Biochemist: The target is a nitroreductase family deazaflavin-dependent oxidoreductase from a Candidatus Rokubacteria bacterium.

Target sequence: MLTPDAEPQFLYLTTTGRRTGEAREIEIWFTALDAQAATTPPATRFYVVAEHGENAGWVRNLRADPAVTVRVGERRFGARARVVATTERLYDRVRASMIAKYGWGDGLVVELAPDA

Starting nanobody, numbered sequentially along the chain: QVQLQESGGGLVQAGGSLRLSCAASERISSLFTVGWFRQGPGKEREFAAAILMRADKTYYADSVKGRFTISRDNDKNTVYLQMNSLKPDDTAVYYCAAARRPLPTSLRDPDYYDYWGQGTQVTVSS

Computed backbone of the complex, before any changes:
């Protein structure tokens, strides 16, 4: 179920504080999935789950500015954040992967897609 | 509420081993997270290891990875910390801690653990 990109213990997500404009970094549980592309090589995307949904400060920050920085393992890169709706099949895939990794996956799912 | 009691501490020479035990007053399967923290002389309490009960998944601080192993015995309601290749820098009071909930942003933060033991001293002599 888990890809090698999900092996690190934590992901470090940096968002821009919506009031201060300053960088705010958190250490967070995450998973990784390959983006399915019919005609191109799949690209790995990363997923985090907000236990408290829209009330989490980092969720509010990425809603205001979806350009984020991700550090996972030795990799550091810019990414675009997107909330994954509960009606998307991707939501269930992320939840299943998080449950396999941590025994929990319930909350608001955020996709972190690495910049090109 | 959950009572946790550590045991197994003591004086050991560098390079030696100890196994710490954390006995719980109720079933450890009802806990989401059990962790070990330590506080050395003049230092802040720091994360050492944790086990997630549902996933049976273990996590370690970099300073102890490869030397320490966290494990559990559900029948004895006990979580263990096997400490090998001990160094003087491992000298600390070791605390067992637990939470009934996931800690997705706070696994290594002692402020987010709800239940604590009283600690057991480990002293590693050179």
């Amino acid at each position: 179920m888990l890809t090698p990109d999900a092996e690190p213990q934590f992901l470090y997500l940096t968002t821009t504080g919506r009031r201060t404009g300053e960088a705010r970094e958190i250490e967070i549980w995450f998973t990784a999935l390959d983006a399915q592309a019919a005609t191109t090589p799949p690209a790995t995307r990363f997923y985090v789950v907000a236990e408290h949904g829209e009330n989490a400060g980092w969720v509010r920050n990425l809603r205001a500015d979806p350009a984020v920085t991700v550090r996972v393992g030795e990799r550091r890169f810019g990414a675009r954040a997107r909330v994954v709706a509960t009606t998307e099949r991707l939501y269930d895939r992320v939840r299943a992967s998080m449950i396999a990794k941590y025994g929990w996956g319930d909350g608001l799912v955020v996709e972190l897609a690495p910049d090109a | 509420q959950v009572q946790l009691q550590e045991s197994g501490g003591g004086l050991v020479q560098a390079g030696g081993s100890l196994r710490l035990s954390c006995a719980a007053s109720e079933r450890i399967s009802s806990l989401f997270t059990v962790g070990w923290f330590r506080q050395g002389p003049g230092k802040e309490r720091e994360f050492a290891a944790a086990i997630l009960m549902r996933a049976d998944k273990t996590y370690y601080a970099d300073s102890v990875k490869g030397r320490f192993t966290i494990s559990r015995d559900n029948d004895k309601n006990t979580v263990y910390l096997q400490m090998n290749s001990l160094k003087p820098d491992d000298t600390a009071v070791y605390y067992c801690a637990a939470a009934r909930r996931p800690l997705p942003t706070s696994l290594r933060d002692p402020d987010y653990y709800d239940y604590w033991g009283q600690g057991t001293q480990v002293t590693v002599s050179s």

Structural biologist: All the structures here are computed, so every effect on binding is a prediction rather than a measurement.

Biochemist: The first candidate is K57I, in the binder's CDR2, where Lys57 only grazes the target's Lys101. What happens?

Structural biologist: It is a poorer predicted binder. Ile57 brushes the target's Gln9 and Lys101. The binder's Tyr59 gains contact with target Phe10, while its Arg108 loses a hydrogen bond to target Tyr12. A branched, nonpolar side chain may suit these polar neighbours poorly. The starting sequence remains the working design.

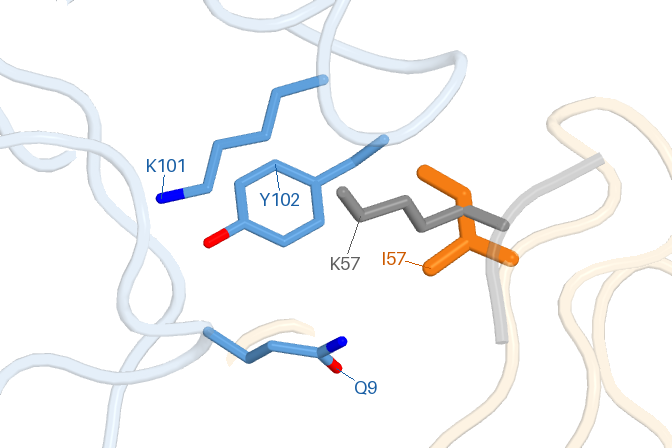
K57I near the target's Gln9, Lys101 and Tyr102, with the old side chain gray, the new one orange and target residues blue. Dashes in these pictures mark polar contacts in a single prediction; the text counts only contacts that most of the models share.

Biochemist: What about K57S together with L107V? Besides Lys57, that changes CDR3's Leu107, which rests against the target's Phe10.

Structural biologist: Predicted binding is much weaker, and no reliable pose emerges. Valine may be too short to reach Phe10, but this pair cannot tell us which mutation is responsible.

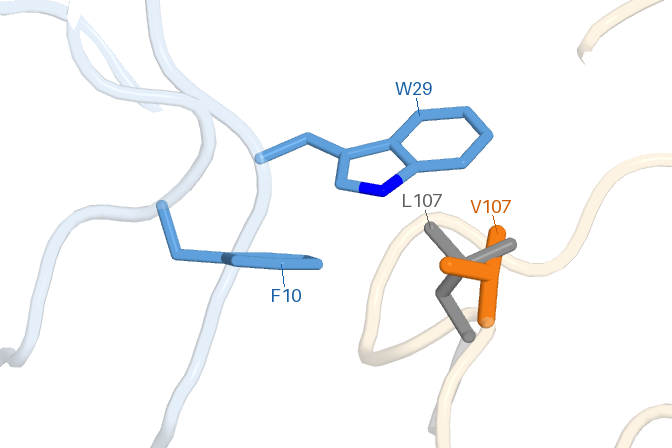
L107V with the target's Phe10 and Trp29.

Biochemist: In CDR2, Leu52 lies against the target's Trp29 and Tyr102. How does L52F do?

Structural biologist: It scores far below the working design, with no dependable placement on the target. Aromatic neighbours might seem to invite another ring, but phenylalanine is bulkier and flatter than leucine and may not fit between them.

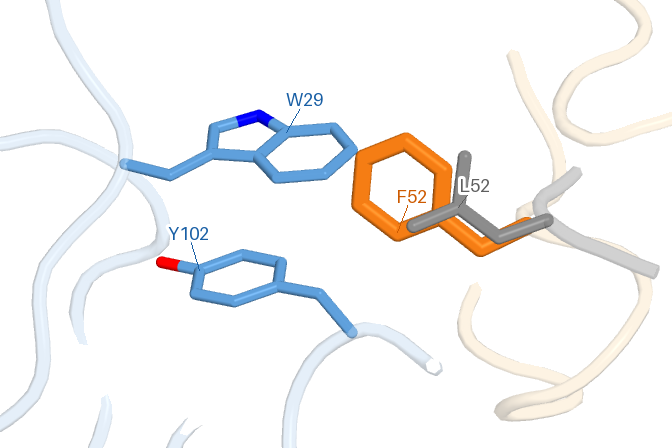
L52F with the target's Trp29 and Tyr102.

Biochemist: The binder's Ala55, in the same loop, also touches target Tyr102. And with A55G?

Structural biologist: The modelled interaction gets much weaker, and the pose becomes uncertain. Glycine removes the methyl group that meets the ring and makes the backbone more flexible. Either could be costly.

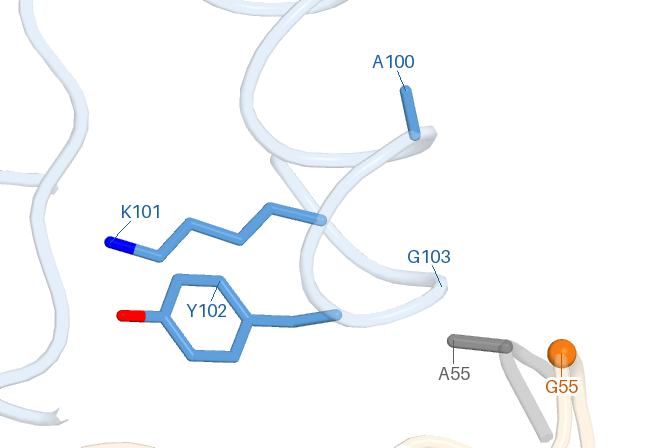
A55G laid onto the earlier design's pose, near the target's Ala100, Lys101, Tyr102 and Gly103.

Biochemist: L107F puts a ring where the binder's leucine meets target Phe10. What is the result?

Structural biologist: A far poorer predicted binder, without a trustworthy pose. Both side chains are hydrophobic, so I suspect shape: the space beside Phe10 may accept leucine but not a rigid ring.

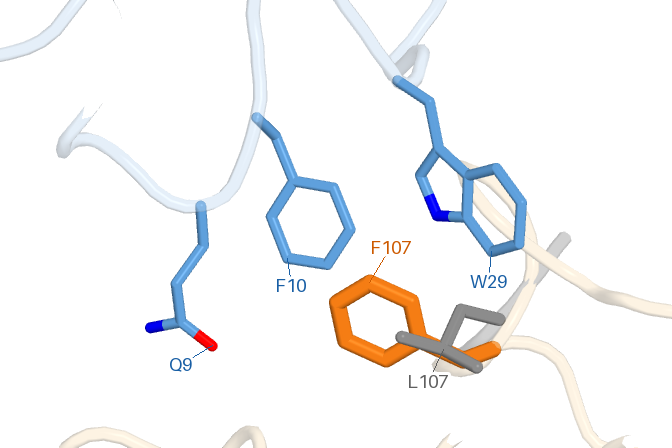
L107F laid onto the earlier design's pose, near the target's Gln9, Phe10 and Trp29.

Biochemist: CDR3's Thr105 sits against Ile28, on a target strand. What does T105Y do?

Structural biologist: Predicted binding is far weaker. Tyr105 still touches Ile28, and the binder even gains contacts, from Tyr59 to target Phe10 and from Arg108 to target Glu27. The contacts don't explain the drop, though the large ring may be hard to accommodate.

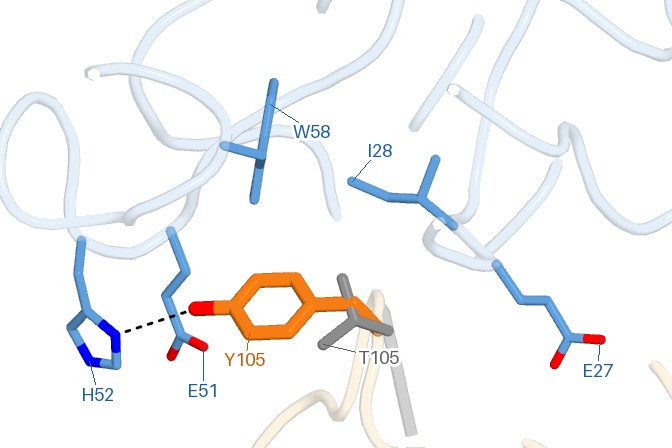
T105Y with the target's Glu27, Ile28, Glu51, His52 and Trp58.

Biochemist: And T105N, which replaces that threonine beside target Ile28 with something closer in size?

Structural biologist: That scores far below the working design too, and its position on the target is unclear. Asparagine lacks threonine's methyl group and is more polar. Together, the two mutations suggest a preference for a compact, partly nonpolar side chain.

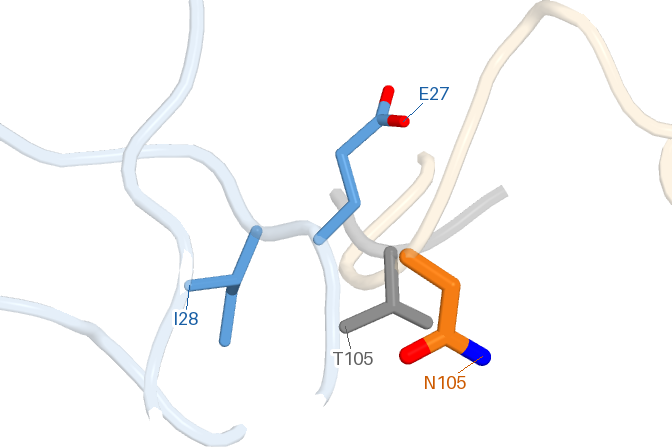
T105N with the target's Glu27 and Ile28.

Biochemist: Arg54 in CDR2 makes only glancing contact with the target's Gly103. How does R54L fare?

Structural biologist: The modelled interaction gets far weaker, leaving no convincing pose. So light a contact doesn't account for that. Arginine may matter through its charge or by supporting the loop's shape.

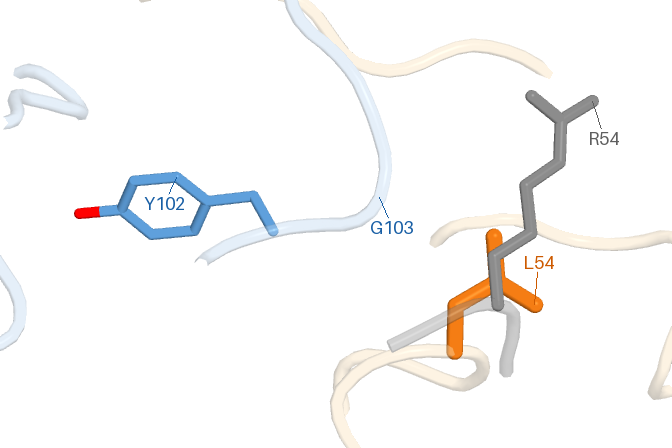
R54L with the target's Tyr102 and Gly103.

Biochemist: K57Q returns to the binder's lysine at the edge of target Lys101. What do the predictions say?

Structural biologist: It is a better predicted binder and becomes the working design. Gln57 still only skims Lys101. The binder's Tyr59 gains contact with target Phe10, but it did so with K57I too. Perhaps it helps to remove a positive charge near Lys101 while keeping a polar group.

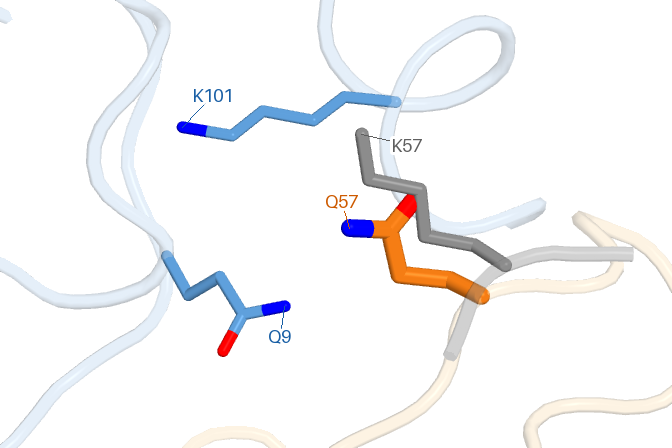
K57Q with the target's Gln9 and Lys101.

Biochemist: With Gln57 in place, what does A55G do to the binder, whose alanine still meets target Tyr102?

Structural biologist: Predicted binding is again much weaker, with no reliable pose. The same result in both backgrounds supports a role for alanine's methyl group or its firmer backbone.

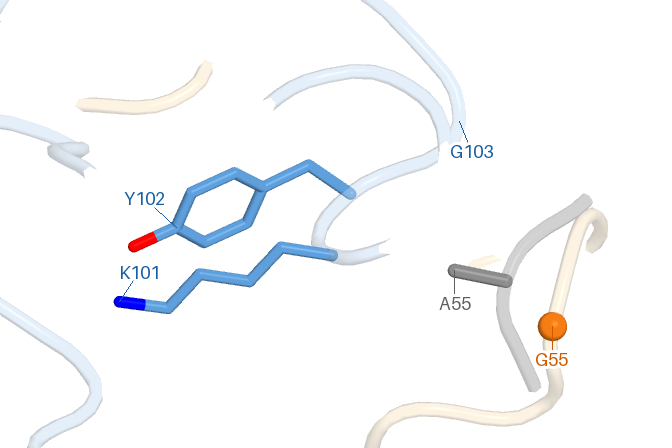
A55G laid onto the earlier design's pose, near the target's Lys101, Tyr102 and Gly103.

Biochemist: Q57S shortens the binder's glutamine, which lightly touches target Lys101. How does it compare?

Structural biologist: The modelled interaction gets stronger, so Ser57 enters the working design. Both Ser57 and the binder's Tyr59 now hydrogen-bond to the backbone of Lys101. The binder's backbone hydrogen bond to target Gln9 shifts from Thr58 to Tyr60. A small polar residue may let the loop settle closer. This also casts suspicion on L107V in the earlier pair.

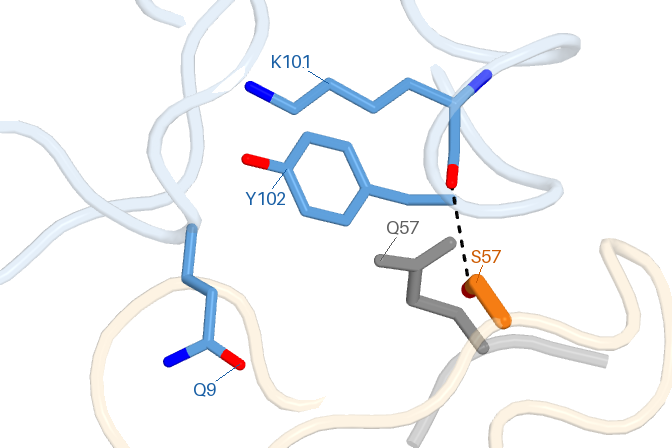
Q57S with the target's Gln9, Lys101 and Tyr102.

Biochemist: Now take S57Y with Y59F. Both old CDR2 residues hydrogen-bond to target Lys101's backbone, and Tyr59 also lies against the target's Gln9, Phe10 and Tyr102. What follows?

Structural biologist: This candidate scores above the working design and replaces it. Both hydrogen bonds go, but Tyr57 packs against Lys101 and Tyr102, while Phe59 keeps the other contacts and adds target Trp29. Broader packing on this aromatic patch plausibly outweighs the lost bonds, although neither mutation can be credited alone.

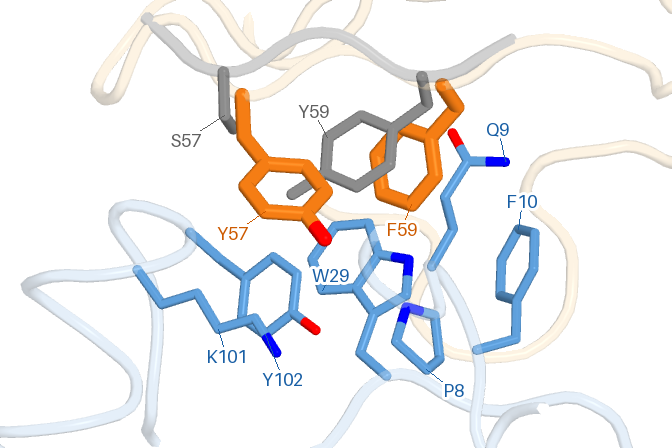
S57Y and Y59F with the target's Pro8, Gln9, Phe10, Trp29, Lys101 and Tyr102.

Biochemist: What about L52F with P104H? Leu52 touches the target's Trp29 and Tyr102. CDR3's Pro104 nestles against the target's Trp29, Glu51 and Trp104, and forms a backbone-to-backbone hydrogen bond with Trp29.

Structural biologist: It is a much poorer predicted binder, with no credible pose. L52F was already damaging by itself, so it could explain this. Histidine might also disturb the backbone geometry that proline holds, but that effect isn't isolated.

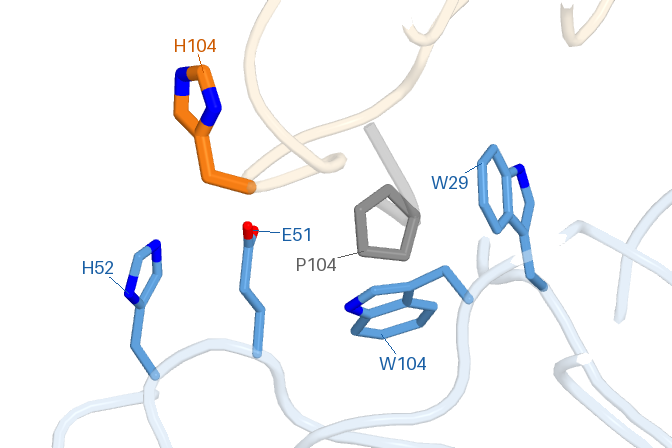
P104H laid onto the earlier design's pose, near the target's Trp29, Glu51, His52 and Trp104.

Biochemist: P102V and L103Q both change CDR3. Pro102 rests on the target's Trp29 and Trp104, and Leu103 just brushes Trp29. How does that pair do?

Structural biologist: It scores well below the working design, a large drop. Val102 still meets both tryptophans, and Gln103 grazes target Glu51 instead of Trp29. Such modest contact changes explain little. Losing proline's rigidity or leucine's hydrophobic bulk could unsettle the loop, and we can't separate the two.

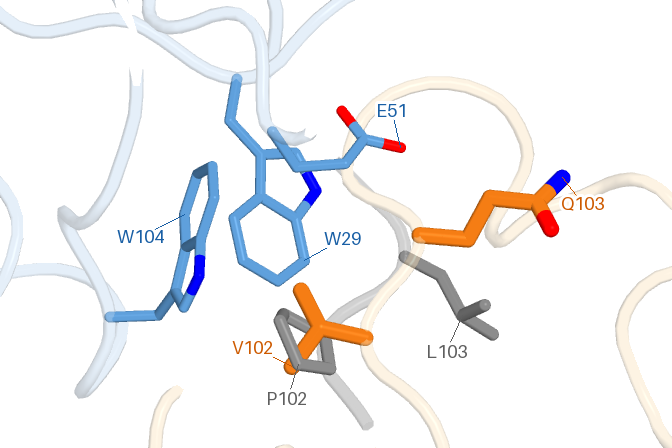
P102V and L103Q with the target's Trp29, Glu51 and Trp104.

Biochemist: And L107V alone, shortening the binder's leucine against target Phe10?

Structural biologist: Predicted binding is much weaker. Val107 loses Phe10 and makes only faint contact with target Gln9. With valine apparently too short and phenylalanine too bulky, leucine seems to have the reach and shape this spot needs.

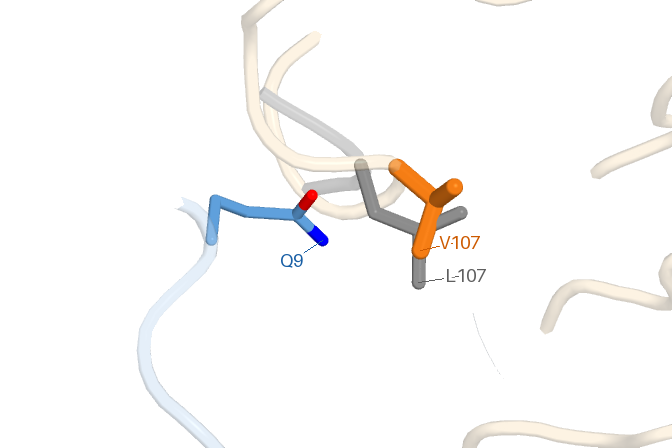
L107V near the target's Gln9, with the old binder laid onto the new pose.

Biochemist: Which design comes out best overall?

Structural biologist: The one carrying K57Y and Y59F relative to the start. It is a far better predicted binder than the starting nanobody, and its interface is modelled with confidence.

Final sequence: QVQLQESGGGLVQAGGSLRLSCAASERISSLFTVGWFRQGPGKEREFAAAILMRADYTFYADSVKGRFTISRDNDKNTVYLQMNSLKPDDTAVYYCAAARRPLPTSLRDPDYYDYWGQGTQVTVSS

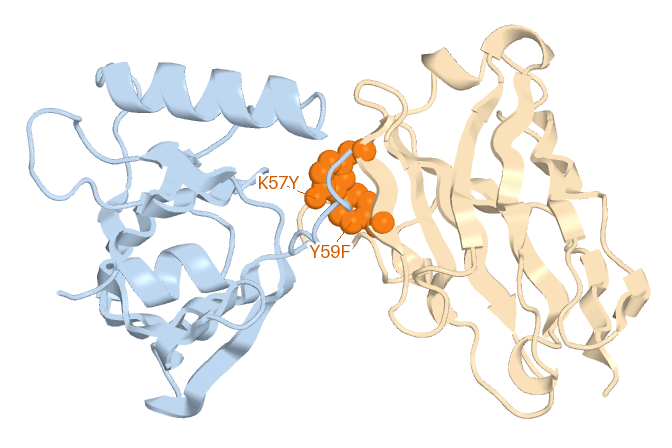
The final complex, with the target pale blue, the binder pale orange and side chains that differ from the start as orange spheres.

Biochemist: So what does this target want from a binder?

Structural biologist: The predictions favor close-fitting, largely nonpolar cover for the target's Phe10, Trp29, Tyr102 and Trp104. In CDR2, that means leucine at 52, alanine at 55, and the aromatic pair Tyr57 and Phe59, with Arg54 kept beside target Gly103. In CDR3, they favor compact Thr105 against target Ile28 and Leu107 against Phe10. Pro102, Leu103 and Pro104 seem worth keeping, though they were only changed in paired mutations.

CDR1's Phe32 covers the target's Trp29, Gly103 and Trp104, and the binder's Arg108 forms a salt bridge with target Glu27, but neither was varied. Backbone hydrogen bonds from binder Pro104 to target Trp29 and from binder Tyr60 to target Gln9 complete the fit.

On the binder, the predictions argue against rings at 52, 105 or 107, shortening 55 or 107, asparagine at 105, leucine at 54 and isoleucine at 57. The room for improvement appears around 57 and 59, facing the target's Lys101 and Tyr102.